Substitutions in a minibinder against a Bacillota acyl carrier protein

The binder covered a largely helical face of an acyl carrier protein from an unclassified Bacillota bacterium, where a hydrophobic patch is bordered by polar and charged side chains. All structures and binding outcomes described here were computed, not measured.

Target: MKSVIRRSVMIERIRLVFSEATHINEDRLTMESRIKEDLLLDSLTTLELILDLEGEFDIQIHTRELEKLKTFGDVVAIIESKTA

Starting binder, 66 residues: RYSRARILNILQALLAWYKRNGDEEGVEEALQLIEEVVEEIEEDGDEEEKEAAEEILKIVKKLLKK

Backbone model:
């Protein structure tokens, strides 16, 4: 029960940071939303997003993980794997 | 606060991703950002930053020739 609530809170934090960095409404950020094809992020915005996420959660996203990112859900999974 | 070496590593990863997916516009965007950061490092970077910039440019060169 508490872990479900903690995950929900964390996902909303990720959604907020994502929305603020990209200017995309939070309601467009579903687990299946494709970063390039659906959300149409350019290179500078994607860079700023990655840096903002690293700062918010005090993590470092490795190059190999960045190469695998396709969806908002992939972002969530990476951050989950790096936080307690 | 971000290091310029970290920024270059992220941009190189995005470049590789765009190249793999055939996104020519993304490749051009990422390359331009990389060049801007490298120029900044060449102007006022320390030795570690200059070494990082050289290493990233080699990786980028190989990526662009595929």
């Amino acid at each position: 029960m508490k872990s479900v609530i903690r995950r929900s809170v964390m996902i909303e934090r990720i959604r907020l940071v994502f929305s603020e960095a990209t200017h995309i409404n939070e309601d467009r950020l579903t687990m299946e939303s494709r970063i390039k094809e659906d959300l149409l992020l350019d290179s500078l915005t994607t860079l700023e997003l990655i840096l903002d996420l690293e700062g918010e959660f005090d993590i470092q996203i490795h190059t190999r993980e960045l190469e695998k990112l396709k969806t908002f859900g992939d972002v969530v999974a990476i951050i989950e794997s790096k936080t307690a | 606060r971000y290091s310029r070496a970290r920024i270059l590593n992220i941009l190189q990863a995005l470049l590789a991703w765009y190249k793999r997916n055939g996104d020519e516009e993304g490749v051009e965007e990422a390359l331009q950002l990389i060049e801007e950061v490298v120029e900044e490092i060449e102007e006022d970077g320390d030795e570690e930053e200059k070494e990082a910039a050289e290493e990233i440019l080699k990786i980028v060169k190989k990526l662009l020739k595929k």

The binder's first helix lay across target L47, I50, L51 and L66, while its second reached target S43 and L44. Each variant was made from, and compared with, the baseline, meaning the best design up to then. Substituted positions always belong to the binder.

The first variant combined A13L and E29A. A13 had rested against target T63 and L66, and E29 had hydrogen-bonded to the side chain and backbone of target S43. This binder was predicted to bind far less avidly than the baseline, and no reliable pose emerged. Leucine may have crowded a close fit, while alanine could not replace the glutamate's hydrogen bonds; either could have been responsible.

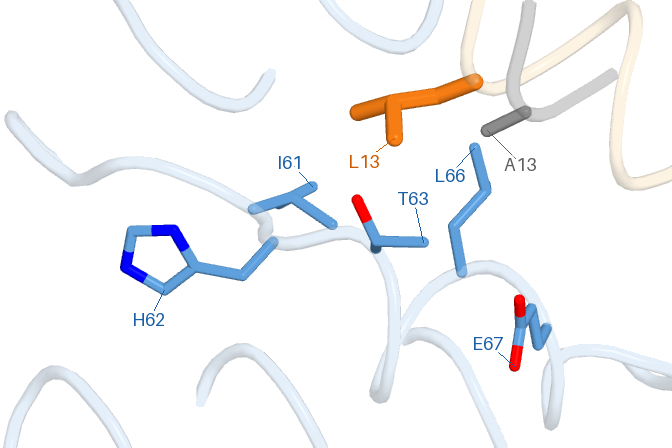
A13L beside target T63, L66 and E67, with the old side chain gray, the new one orange and target residues blue. Here and below, any dashes link polar atoms that lie close in one sampled model; some don't hold up in repeat predictions, and the text doesn't count them.

Next came R20K and G26L, at positions that only grazed target E67 and S43, respectively. The pair was predicted to benefit binding and became the baseline. K20 remained marginal, but L26 packed against target K36 and D42, and its backbone hydrogen-bonded to S43. Filling the space beside glycine plausibly helped, although the substitutions were not separated and some contacts with target L66 and L69 disappeared.

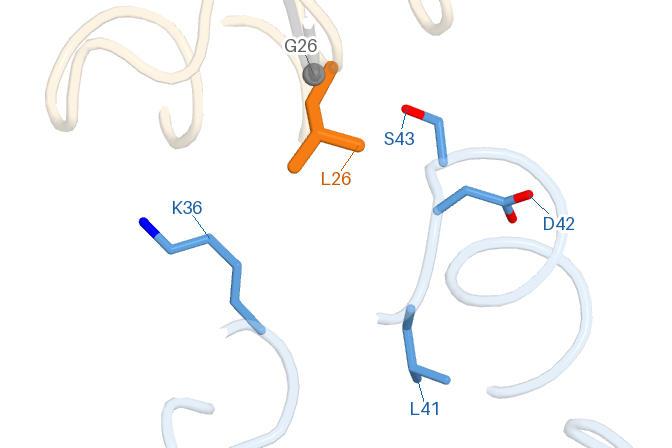
G26L beside target K36, L41, D42 and S43.

L11F and L26F replaced the leucine on target L47 and the newly installed one on K36 and D42. The result was a steep decline in predicted binding, with no dependable placement of the binder. One or both sites may have lacked room for a rigid aromatic ring.

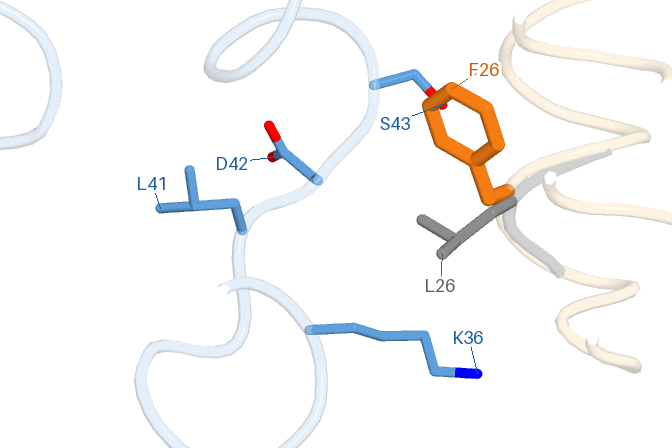
L26F laid onto the earlier design's pose, beside target K36, D42 and S43.

Y2V was paired with E29Y. Y2 had leaned on target L51 and hydrogen-bonded to the G55 backbone, while E29 bonded to S43 but sat near the like charge of target D42. The variant was modelled as affinity-reducing. V2 still touched L51, and Y29 lay against D42, S43 and L44, but the hydrogen bonds at both positions were gone. Their loss probably outweighed the relief of charge repulsion.

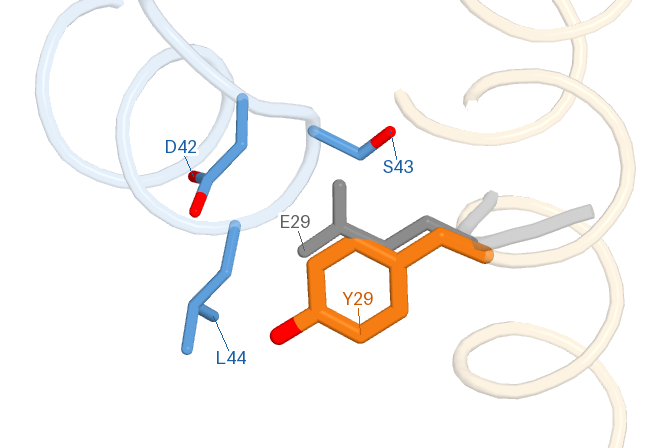
E29Y beside target D42, S43 and L44.

L26Q and E29K changed two residues flanking target D42 and S43, with L26 also touching K36. Predicted affinity slipped. Q26 added hydrogen bonds to S43 but gave up K36, while K29 scarcely reached S43 and formed no salt bridge with D42. The new bonds apparently did not repay what was lost.

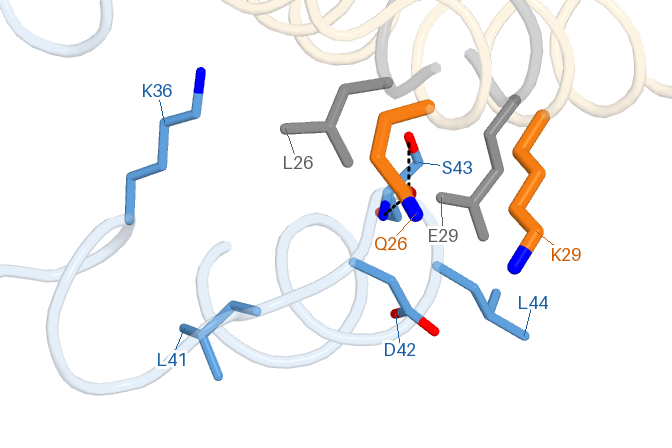
L26Q and E29K beside target K36, D42, S43 and L44.

L14Y, made alone, altered a first-helix leucine that sat against target T46. The binder was expected to bind much less avidly than the baseline, and its pose could not be established. A bulky ring with a hydroxyl to satisfy was probably a poor match for this site.

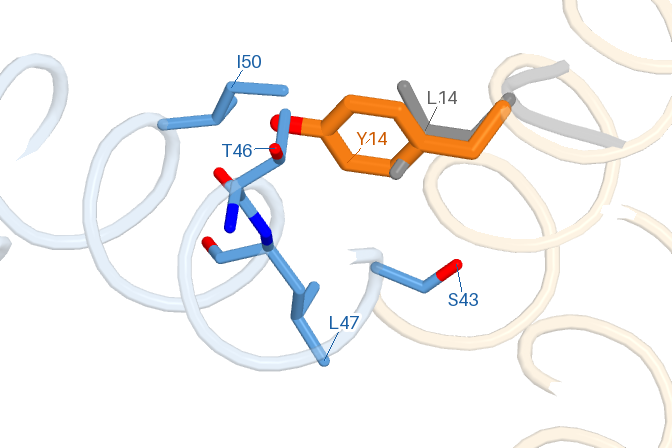
L14Y laid onto the earlier design's pose, beside target T46, L47 and I50.

Another variant joined A13H to L26Q, replacing the alanine on target T63 and the leucine on K36 and D42. This was predicted to be strongly detrimental, leaving no trustworthy pose. Since L26Q had appeared in a milder setback, suspicion fell on the larger residue at position 13, though the different partners prevented a clean comparison.

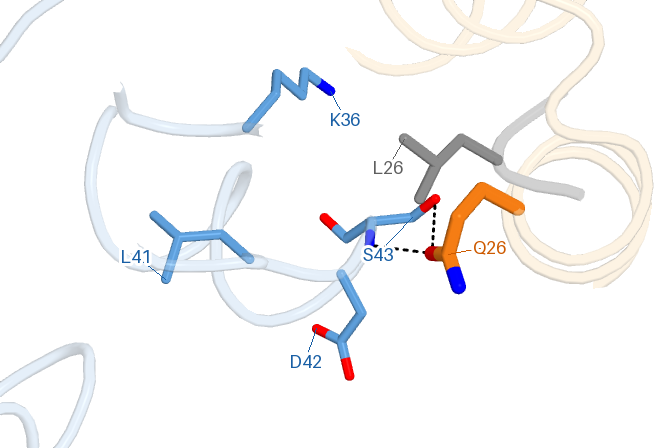
L26Q beside target K36, L41, D42 and S43.

E29Q and A30S addressed the same polar edge, where E29 bonded to target S43 close to D42 and A30 only brushed S43. They brought an improvement in predicted binding and were carried forward. Q29 kept the packing and the bond to the S43 backbone, while S30 hydrogen-bonded to S43. Together they seem to have preserved hydrogen bonding while removing a negative charge from beside an aspartate.

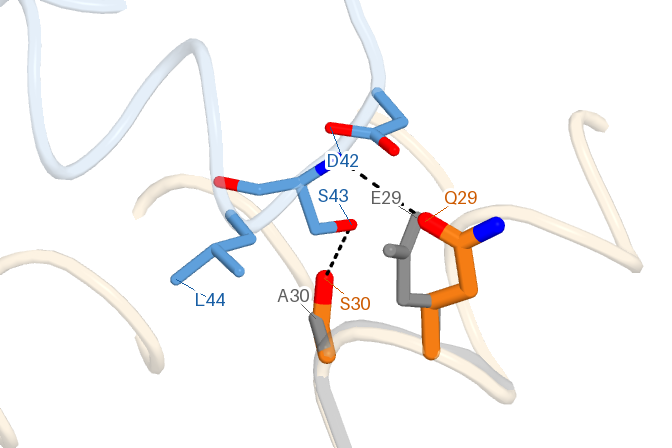
E29Q and A30S beside target D42, S43 and L44.

L14F returned to the leucine on target T46. It was computed to be a sharply affinity-reducing change. F14 reached T46, L47, I50 and L66, but binder I10 lost I50 and L51 while picking up L66. The ring apparently made its contacts by disturbing the neighboring fit. Since phenylalanine has no hydroxyl, bulk or shape became the likelier explanation for L14Y too.

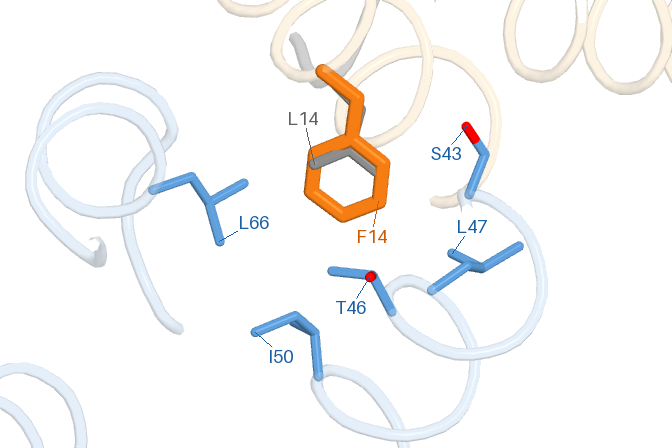
L14F beside target T46, L47, I50 and L66.

L26I and S30D altered the leucine on target K36 and D42 and the serine bonded to S43. Predicted affinity fell steeply, and no credible complex was found. Aspartate may have restored repulsion near D42, and isoleucine, which branches closer to the backbone, may have fitted differently from leucine.

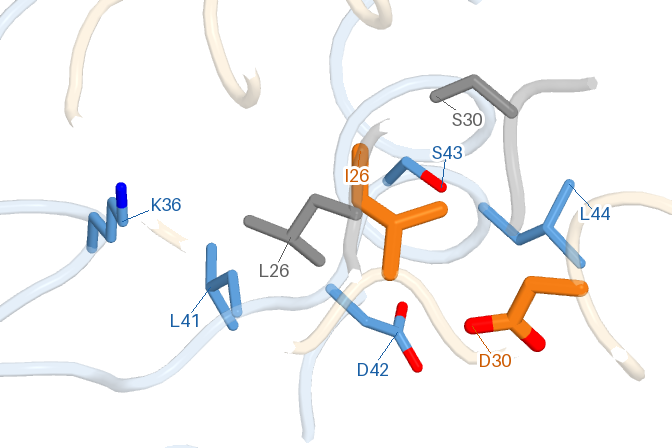
L26I and S30D beside target K36, D42, S43 and L44.

N21E changed a first-helix asparagine that had made only glancing contact with target K36. This binder was predicted to bind more avidly and became the baseline. E21 formed a salt bridge with K36, and binder Y18 also settled against that lysine. With only one substitution involved, charge pairing was the natural explanation.

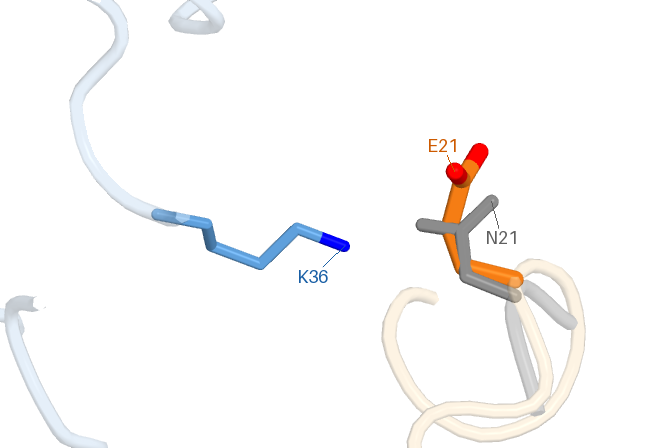
N21E beside target K36.

R6F came with S30I. R6 had formed a salt bridge with target E54, touched Q60 and hydrogen-bonded to the I61 backbone; S30 had bonded to S43. The pair was predicted to be highly detrimental, with no convincing pose. Neither hydrophobic replacement could supply those polar interactions, which may explain the drop.

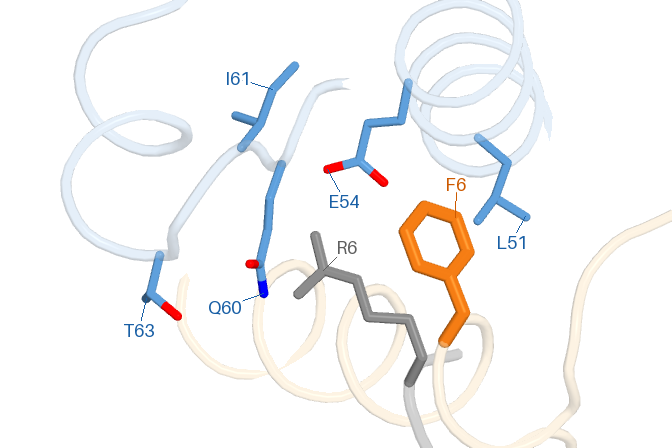
R6F beside target E54, Q60 and I61.

L14H and K20I replaced the leucine on target T46 and a lysine that by then formed a salt bridge with target E67. What followed was a large decline in computed binding and an unresolved pose. Another ring at position 14 fitted the earlier pattern, but removing the lysine's charge could also have contributed.

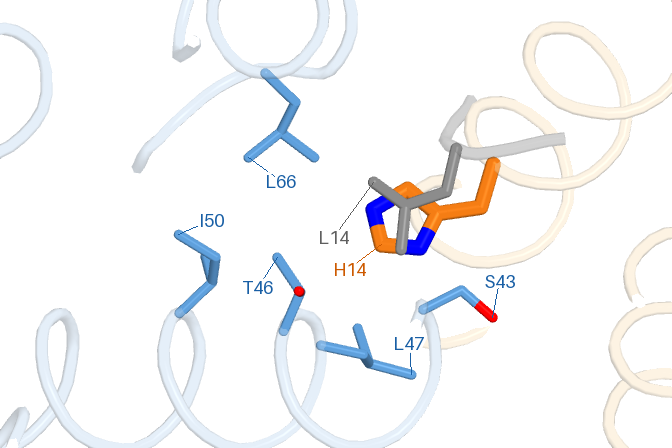
L14H beside target T46, L47, I50 and L66.

R1S and E25A changed an N-terminal residue and a second-helix residue, neither in steady contact with the target. The variant was predicted to be affinity-enhancing and was adopted as the baseline. Neither S1 nor A25 made steady contact either, so the contacts did not explain the gain.

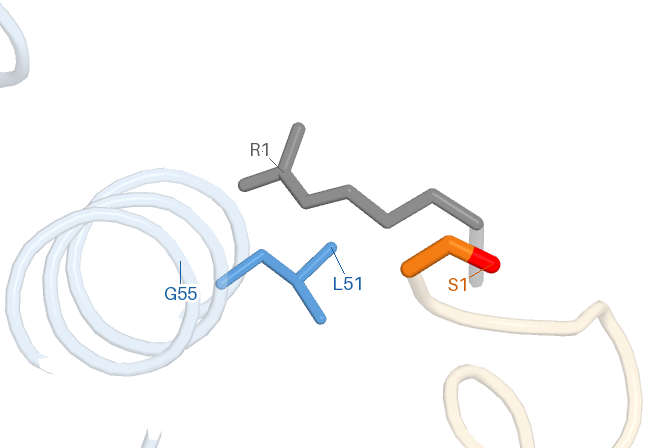
R1S with target L51 and G55.

W17I replaced a first-helix tryptophan that lay against target E67. Predicted affinity climbed, and the substitution was kept. I17 touched both L66 and E67; meanwhile, binder Y18 left K36, and binder E21 was no longer close to the like-charged target E37. The smaller aliphatic side chain may have nestled better against the edge of the hydrophobic patch.

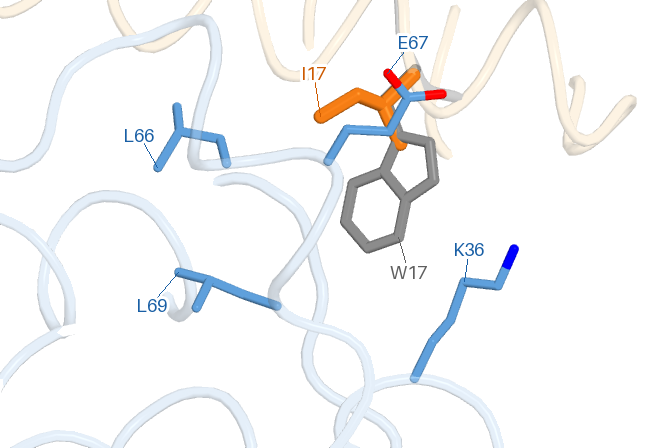
W17I beside target K36, L66, E67 and L69.

Y2F was combined with I10M. Y2 had packed on target L51 and now hydrogen-bonded to its backbone, while I10 covered L47, I50 and L51. This binder was expected to bind less avidly than the baseline. Both replacements kept their packing partners, but F2 lacked the hydrogen bond, and binder I7 lost L47 as binder L14 gained L66. The missing hydroxyl or a shift around the flexible methionine could account for the decline.

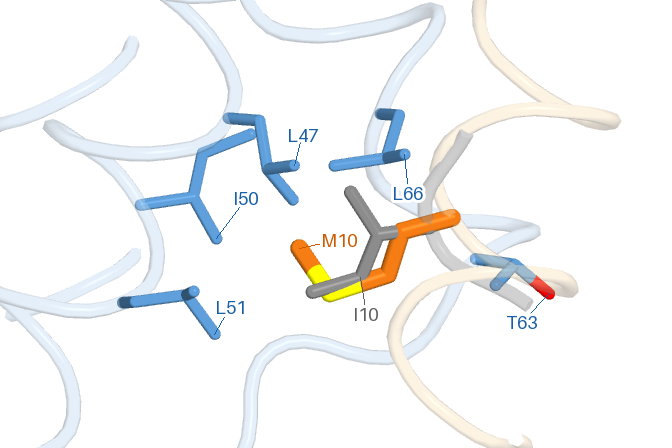
I10M beside target L47, I50, L51 and L66.

The best design overall was therefore the one reached with W17I, carrying R1S, W17I, R20K, N21E, E25A, G26L, E29Q and A30S. It had a confidently modelled interface and was predicted to bind far better than the starting binder.

Final binder: SYSRARILNILQALLAIYKKEGDEALVEQSLQLIEEVVEEIEEDGDEEEKEAAEEILKIVKKLLKK

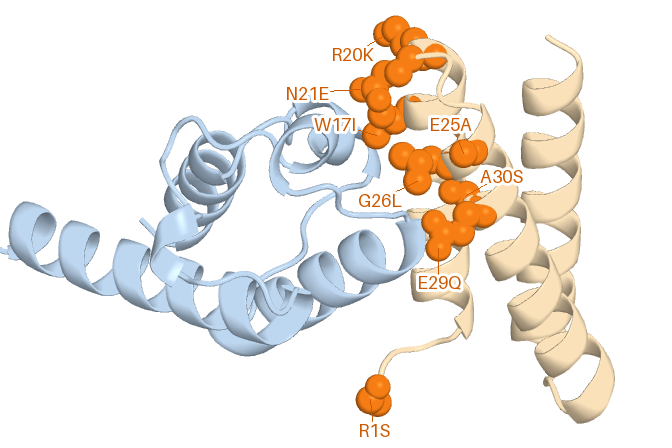
The final complex, with the target pale blue, the binder pale orange and side chains that differ from the start as orange spheres.

For this target, the predictions favored an aliphatic center: binder I7, I10 and L11 over target L47, with I10 also covering I50 and L51, L14 on T46, I17 on L66, and a small A13 against T63. Around it they favored matched charges, with binder R6 facing target E54, K20 facing E67, E21 facing K36 and K70, and D23 facing K36. Target D42 and S43 were best served by leucine at binder position 26 and neutral hydrogen-bonding residues at 29 and 30, with binder Y18 and L33 also packing on S43. The preferred design retained the hydroxyl of binder Y2 as well.

The clearest thing to avoid was a ring at position 14, even one that touched more of the target. On weaker evidence from paired substitutions, the predictions also disfavored enlarging positions 11 or 13, replacing L26, putting acidic residues near target D42, and giving up the polar interactions at 2, 6, 20, 29 and 30.